The surface of acylphosphatase covered by this antibody is formed mainly by two helices, flanked by the N-terminus and by a strand and the loop that follows it. Acidic side chains are scattered across it, around a nonpolar patch of leucine, methionine, alanine and glycine.

Target sequence: MFRIHVMVSGDVQGVWFRISTQDKANELGLTGWVKNLFSNAVEIVAEGDMDNLALLAGWLQDGPPNATVDKISIEWEEKEESEFSSFEIHR

Starting antibody Fv: VH: EVQLQQSGAELVKPGASVKISCKASGYSFKDLLMNWVKQSRGKSLEWIGYIVSYGDITNYNQRFKGKATLTVDKSSSTAYIQLNSLTSEDSAVYYCARYVPPRGKTERYWGQGTSVTVSS VL: DIVMTQTTSSLSASLGDRVTISCRASQDVGNYLNWYQQKPDGTVKLLLYYVSNLASGVPSRFSGSGSGTDYSLTISNLEPEDIATYYCQQRRSLPSTFGGGTKLEIK

Predicted starting complex, target first:
Amino acid sequence: MFRIHVMVSGDVQGVWFRISTQDKANELGLTGWVKNLFSNAVEIVAEGDMDNLALLAGWLQDGPPNATVDKISIEWEEKEESEFSSFEIHR
Amino acid sequence: EVQLQQSGAELVKPGASVKISCKASGYSFKDLLMNWVKQSRGKSLEWIGYIVSYGDITNYNQRFKGKATLTVDKSSSTAYIQLNSLTSEDSAVYYCARYVPPRGKTERYWGQGTSVTVSS
Amino acid sequence: DIVMTQTTSSLSASLGDRVTISCRASQDVGNYLNWYQQKPDGTVKLLLYYVSNLASGVPSRFSGSGSGTDYSLTISNLEPEDIATYYCQQRRSLPSTFGGGTKLEIK
């Protein structure tokens, strides 16, 4: 069981980034959340299988079609158990 | 159908490098996660690492850092492993294995294996 | 590293038998446990993922069980094509690791 904590910056707000991330995470069977930050960045926390998290991380490099991702940071953590039961959009 | 076709057997001298290819067919390369696995003669399987086709996301078994380099060529749907500074301990069969994420059933498809023999 | 142990390295059974192959982890691996079949020609395929889910095209005579550190693969009604070596794999922690394998022979 793993967690990733991702920060995405660029032209990433107002481009369906959060709903697209939720859709991708649900497709991959991941739990966690995504939210916009005041700094025009998007923050993601996801938990699940190592392989599915790697696929999400790769997808976040590009984001949805209208996004421009200038910078991404990804931190990995091994977890004993999940803290989340679904993947949610936070405000 | 998903198929993984690996390049042919290699016979090389100590200190050389080799690059093994693994071509994926039947899928969009967009969702490719390719694992590489080593099997020495008469021994179990060892996980080397994986590479994701987009974002150049890699993860290596620490035992293979510096020995193995994983790359992808998106235009040809081909993943590669390069093995450097070969010794007799690197003689093995090397497999690629594709992960297919769950949309119903999880699938992992394996290539046929590539034999590498390091001989002086 | 999590050590995966298959204490039985070789197993002999008759056609139609029920066979159980054991796998023990040095730590709790939860549901992150796969089983693979390697045929004598070297061909490898996934049999079971998340302990008990059958991969595509795998006959229902294959089943898996276990939790925590103790897992097993059961083959009911052995058939000639079941001659192979069987490996468990944990995917809970990095690096992912495999058991030593159990070679199944049919007498």

All structures and binding effects described here come from computation, not measurement. Numbering runs sequentially along each chain and follows no antibody convention. Binder residues are marked HC (heavy chain) or LC (light chain), and unmarked residues belong to the target.

In the starting complex, HC Leu33 and HC Tyr99 lie against Asp51 and Leu55, while HC Arg108 and LC Arg91 form salt bridges with Asp51. HC Asp31 and HC Arg103 pair with Lys24 and Glu27 on the other helix. The light chain also covers Met1, Phe2, Asp49, Met50 and Glu78.

The first mutant, HC Tyr54Asn, replaces a CDR-H2 ring that rests on Gly58 and Trp59. It yields a binder predicted to grip the target far more firmly than the starting design. The asparagine gives up Trp59 but stays against Gly58 and hydrogen-bonds to its backbone. Elsewhere, HC Arg103 loses its packing with Glu27, and LC Arg92 with Met1. Glycine leaves the backbone of a helix accessible, which probably suits a short amide better than a bulky ring. The mutation is carried forward.

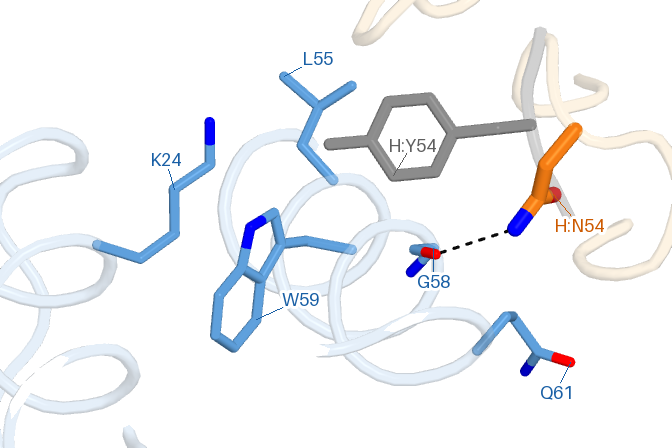
HC Tyr54Asn is shown near Gly58, Trp59 and Gln61, with the old side chain gray, the new one orange and target residues blue. Only one of the repeated predictions is pictured each time, with dashes for its possible hydrogen bonds; the text follows the consensus of the predictions, so the two can differ.

LC Leu94Arg changes a CDR-L3 leucine that sits against Phe2 and Met50. In this variant, predicted recognition is far poorer than in the best design so far, and the leucine stays. The arginine reaches the same residues, so the contacts alone do not explain the loss, though placing a charge beside nonpolar groups may be costly in this setting.

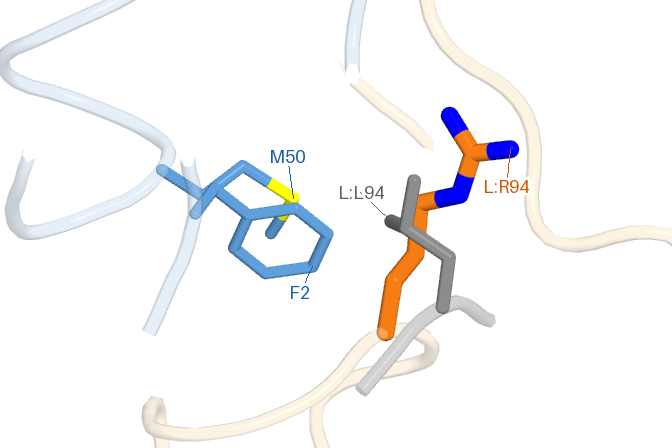
LC Leu94Arg is shown with Phe2 and Met50.

Another mutant combines HC Asp31Asn, HC Tyr50Arg, HC Tyr99Ser and LC Ser93Phe. In that order, the original residues pair with Lys24, touch Ala54, cover Asp51, Asn52 and Leu55, and hydrogen-bond to Glu78. The set is expected to weaken binding greatly and is dropped. HC Arg50 and HC Ser99 both bond to Asp51, and HC Asn31 trades Lys24 for the Leu55 backbone, but the light chain loses bonds to Asp49 and Glu78. The new polar contacts apparently cannot make up for these losses and the missing ring of HC Tyr99.

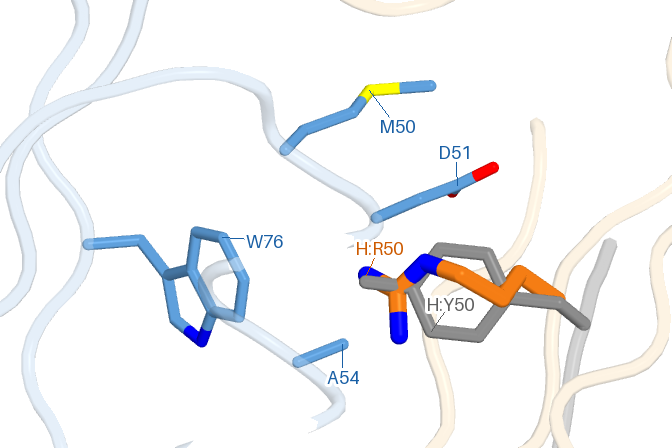
HC Tyr50Arg is shown with Met50, Asp51, Ala54 and Trp76.

HC Leu33Phe and HC Tyr50Phe, at residues touching Asp51 and Ala54, come with LC Arg92Ser, at a residue now paired with Glu78, and LC Leu94Met, beside Phe2 and Met50. The resulting binder is modelled to hold the target far less firmly and is set aside. It cannot be placed reliably on the target, so its contacts are unknown. Crowding near Asp51 and removal of the salt bridge are both plausible causes.

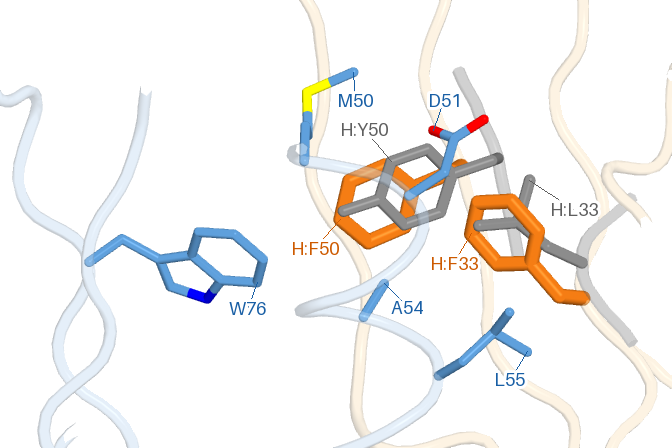
HC Tyr50Phe and HC Leu33Phe are shown near Met50, Asp51, Ala54 and Leu55.

HC Tyr99Ile, LC Tyr32Gln, LC Arg91Leu and LC Leu94Lys alter, respectively, the ring over Asp51, Asn52 and Leu55, the ring over Met1 and Asp49, the arginine bridging Asp49 and Asp51, and the leucine at Phe2 and Met50. Computed recognition is far poorer, and none is retained. No trustworthy binding geometry emerges, perhaps because the target's aspartates lose aromatic cover and a countercharge at once.

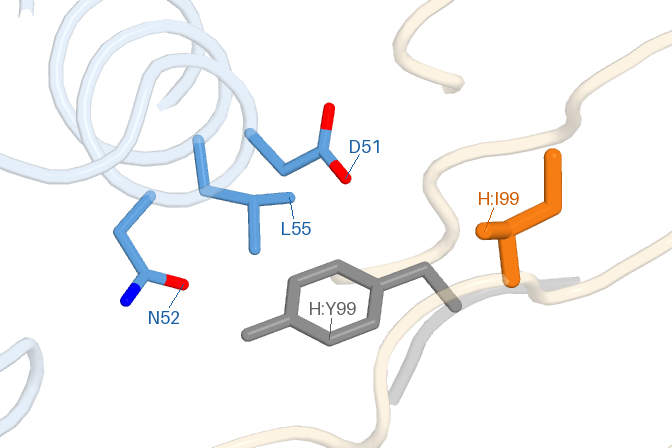
HC Tyr99Ile, laid onto the earlier design's pose, is shown with Asp51, Asn52 and Leu55.

LC Tyr32Arg, LC Tyr50Leu and LC Arg91His all change partners of Asp49, and the accompanying LC Ser93Ile changes a partner of Glu78. The expectation is much weaker binding, so the best design so far stands. LC Arg32 forms a salt bridge with Asp49, but LC His91 only grazes Asp51, and the new leucine and isoleucine find no lasting contact. A new ion pair seems a poor exchange for an established polar network.

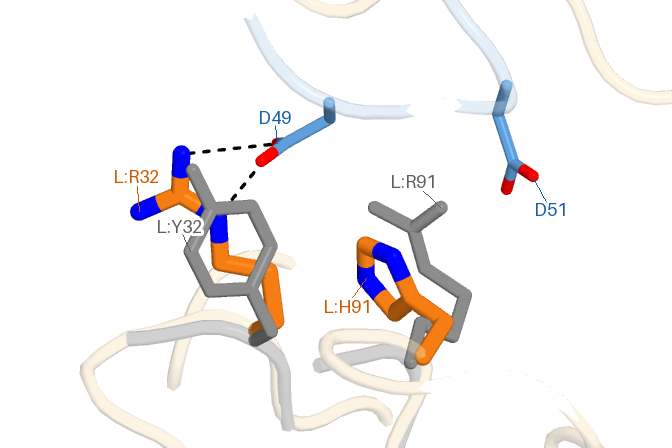
LC Tyr32Arg and LC Arg91His are shown with Asp49 and Asp51, with the old binder laid onto the new pose.

HC Leu32Ile is joined by HC Pro101Phe, HC Pro102Lys and HC Arg103Tyr in CDR-H3. Beforehand, HC Pro101 lies on Leu28 and Leu55, HC Leu32 and HC Pro102 merely brush Leu55 and Glu27, and HC Arg103 has no stable partner. These mutations yield a binder predicted to grip more firmly, and all are carried forward. HC Phe101 lies against Leu28 and Asn52, while HC Lys102 and HC Tyr103 settle on Glu27, the tyrosine adding a hydrogen bond between backbones. HC Ile32 remains marginal, and LC Arg92 regains Met1. Replacing the prolines may let the loop fit the helix more closely, although no single mutation can be credited.

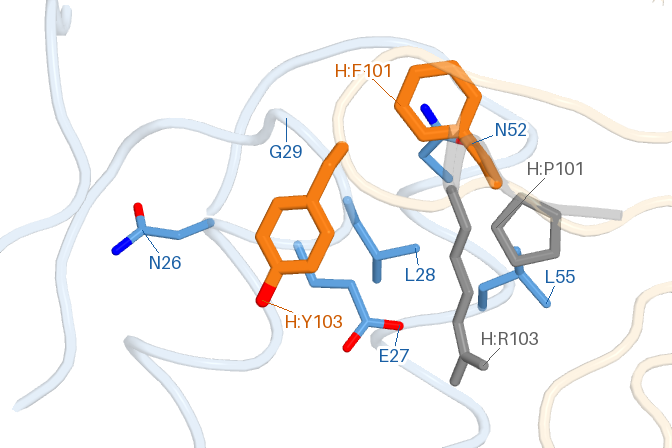
HC Pro101Phe and HC Arg103Tyr are shown near Glu27, Leu28, Asn52 and Leu55.

On this background, HC Leu33Phe, HC Tyr50Leu and HC Ile57Phe change residues lining the helix from Asp51 to Gln61, while LC Arg92Asn changes one bonded to Met1, Glu78 and Lys79. Modelled recognition is far poorer, and the mutant is discarded. Its position on the target is too uncertain for contacts to be read. A mismatch of shape along the helix or the shorter reach of asparagine could be responsible.

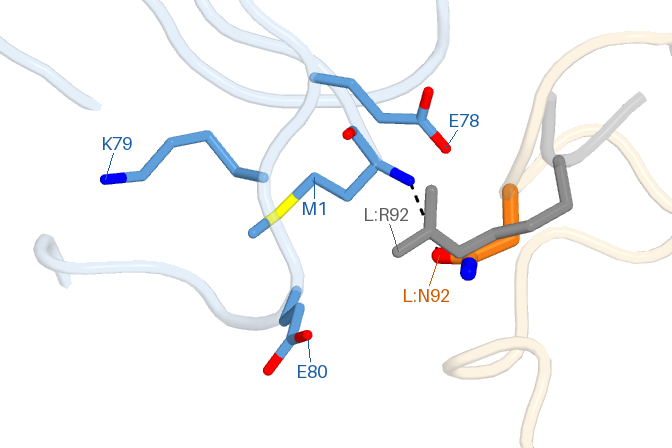
LC Arg92Asn is shown with Met1, Glu78, Lys79 and Glu80.

HC Phe101Leu and LC Tyr32Leu replace the ring on Leu28 and Asn52 and the ring on Met1 and Asp49. The pair is predicted to weaken binding greatly and is not kept. HC Leu101 retains only Leu28, LC Leu32 scarcely reaches its former partners, and HC Lys102 and HC Tyr103 let go of Glu27. Leucine preserves nonpolar character but probably lacks the breadth and reach needed at one or both sites.

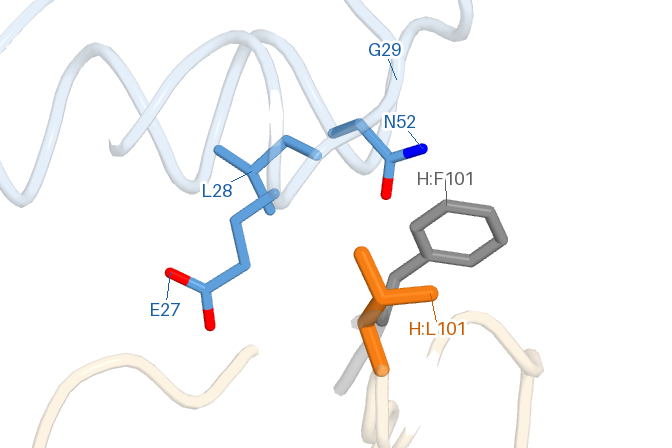
HC Phe101Leu is shown with Glu27, Leu28, Gly29 and Asn52.

HC Leu33Pro and HC Asp56Glu change a residue resting on Asp51 and Leu55 and one that just skims Gln61. They yield a binder computed to grip far less firmly, and both are dropped. No dependable bound structure is obtained. Proline might distort CDR-H1 as well as remove packing, but its effect cannot be separated from that of the glutamate.

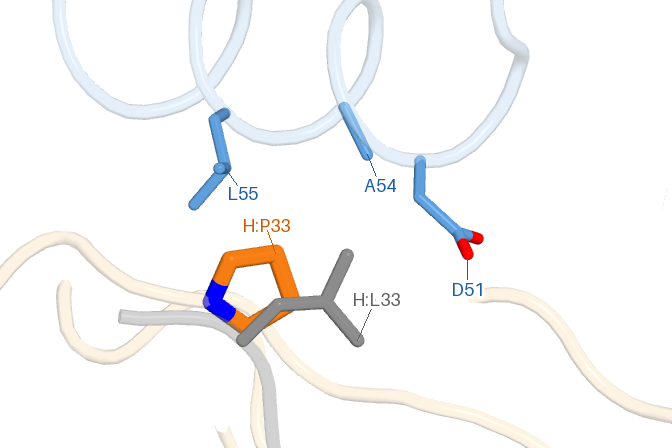
HC Leu33Pro, laid onto the earlier design's pose, is shown with Asp51, Ala54 and Leu55.

LC Arg92Glu reverses the charge of the residue bonded to Met1, Glu78 and Lys79, and LC Ser96Leu enlarges one in faint contact with Met50. In this variant, predicted recognition is far poorer, leaving the best design so far unchanged. The arrangement of the complex is unresolved, so repulsion from Glu78 and crowding at Met50 remain conjectures.

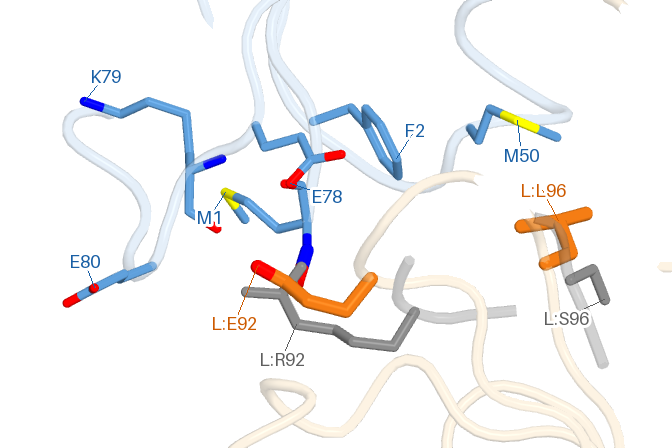
LC Arg92Glu and LC Ser96Leu are shown near Met1, Met50, Glu78 and Lys79.

HC Arg108Glu replaces a salt-bridge partner of Asp51, and with it LC Leu94Arg again replaces the leucine on Phe2 and Met50. Together they are expected to strengthen binding, and both are carried forward. HC Glu108 makes no persistent target contact, while LC Arg94 now lies against Met50 and Trp76. Arginine can interact favorably with a tryptophan ring, and this contact was absent when the same mutation fared badly alone. That may account for the reversal, but HC Arg108Glu and the remodelled CDR-H3 may also contribute.

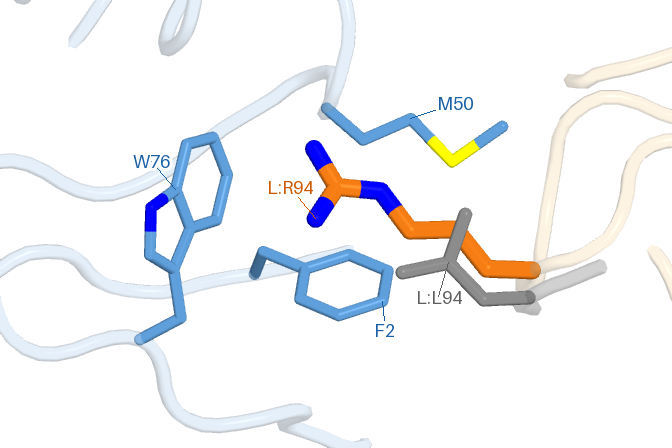
LC Leu94Arg is shown with Phe2, Met50 and Trp76.

HC Leu33Met and HC Tyr99Arg change residues that both cover Asp51 and Leu55, the tyrosine also hydrogen-bonding to Asn52. The resulting binder is predicted to hold less firmly than the best design so far and is set aside. HC Arg99 keeps the Asn52 bond and pairs with Asp49, and HC Met33 still touches Asp51, but neither packs against Leu55. HC Ile57 also loses Ala54. The lost nonpolar contact probably outweighs the added salt bridge.

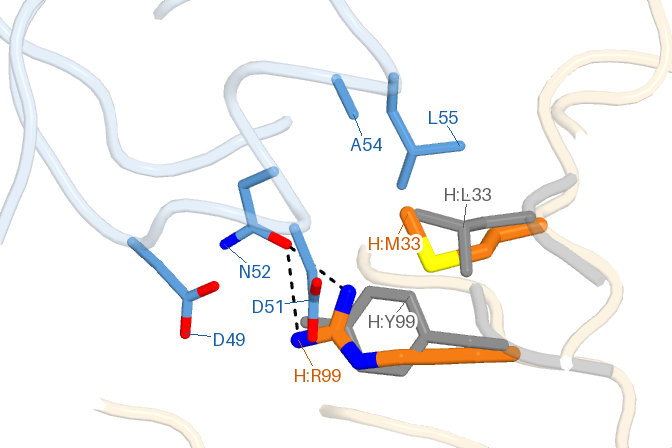
HC Tyr99Arg and HC Leu33Met are shown near Asp49, Asp51, Asn52 and Leu55.

HC Lys102Ser shortens a side chain lying against Glu27. Modelled recognition is essentially intact, and with no clear gain the lysine stays. The serine still touches Glu27 and hydrogen-bonds to it, while HC Ile57 slips off Ala54. A positive charge thus appears dispensable here, despite the acidic neighbor.

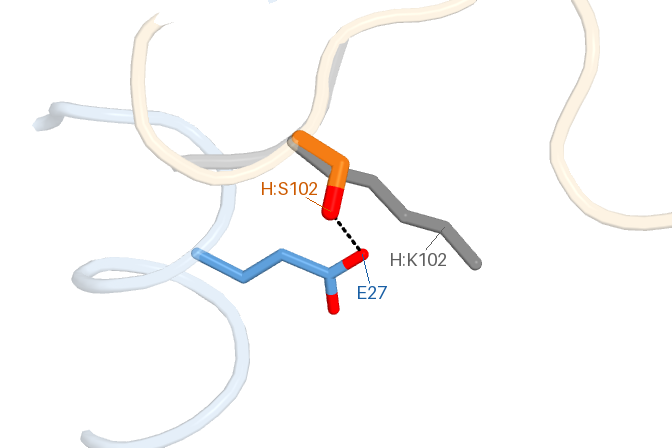
HC Lys102Ser is shown with Glu27.

HC Asp31Lys, HC Tyr99Ser, HC Tyr103Ser and LC Arg92Ile change residues bonded, respectively, to Lys24, Asn52, the Glu27 backbone and the Lys79 backbone. The combination is expected to weaken binding greatly and is not retained. It has no well-defined placement on the target. Setting a lysine opposite Lys24 while removing aromatic packing could plausibly contribute.

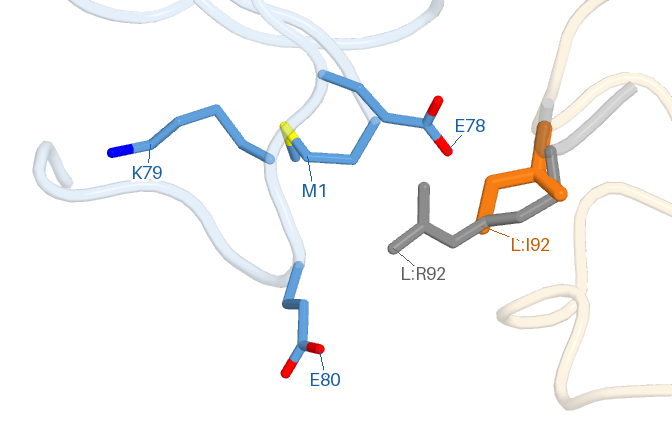
LC Arg92Ile, laid onto the earlier design's pose, is shown with Met1, Glu78, Lys79 and Glu80.

LC Arg91Glu changes only the arginine that bridges Asp49 and Asp51. It yields a binder predicted to grip far less firmly, and the arginine stays. The salt bridges disappear and the new carboxylate sits close to Asp51, so attraction has most likely turned to repulsion. A new contact between HC Tyr50 and Met50 does not compensate.

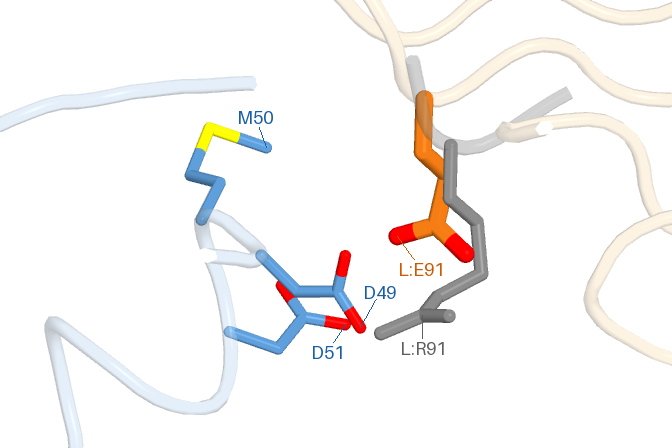
LC Arg91Glu is shown with Asp49, Met50 and Asp51.

The best design overall carries HC Leu32Ile, HC Tyr54Asn, HC Pro101Phe, HC Pro102Lys, HC Arg103Tyr, HC Arg108Glu and LC Leu94Arg. It is predicted to bind far better than the starting antibody, and its interface is modelled with confidence.

Final design: VH: EVQLQQSGAELVKPGASVKISCKASGYSFKDILMNWVKQSRGKSLEWIGYIVSNGDITNYNQRFKGKATLTVDKSSSTAYIQLNSLTSEDSAVYYCARYVFKYGKTEEYWGQGTSVTVSS VL: DIVMTQTTSSLSASLGDRVTISCRASQDVGNYLNWYQQKPDGTVKLLLYYVSNLASGVPSRFSGSGSGTDYSLTISNLEPEDIATYYCQQRRSRPSTFGGGTKLEIK

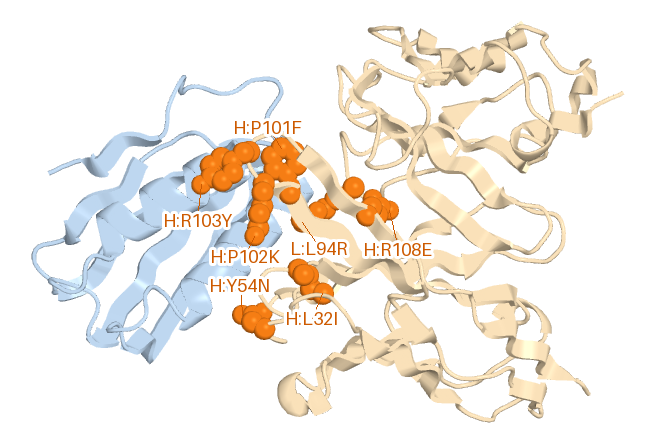
The whole final complex is shown with the target pale blue, the binder pale orange and the side chains that differ from the start as orange spheres.

For this target, the predictions favor a positive side chain at LC 91, facing Asp49 and Asp51, and a compact hydrogen-bonding one at HC 54, against the backbone of Gly58. Single mutations support both preferences. Combined mutations, which are weaker evidence, favor HC Leu33 and HC Tyr99 over Asp51 and Leu55, and aromatic rings at HC 50 by Ala54, HC 101 by Leu28 and Asn52, and LC 32 by Met1 and Asp49. They also favor a CDR-H3 backbone that reaches Glu27, and the polar contacts of HC Asp31 with Lys24, LC Tyr50 with Asp49, and LC Arg92 and LC Ser93 around Glu78 and Lys79. HC 102 accepts lysine or serine, whereas arginine at LC 94 is favored only in the setting where it meets Trp76.

The predictions argue against putting a carboxylate directly beside the target's aspartates, shrinking the rings around them, or trading packing on Leu55 for another salt bridge. Acidic as this surface is, they favor positive charge at particular positions, with close nonpolar packing preserved around it.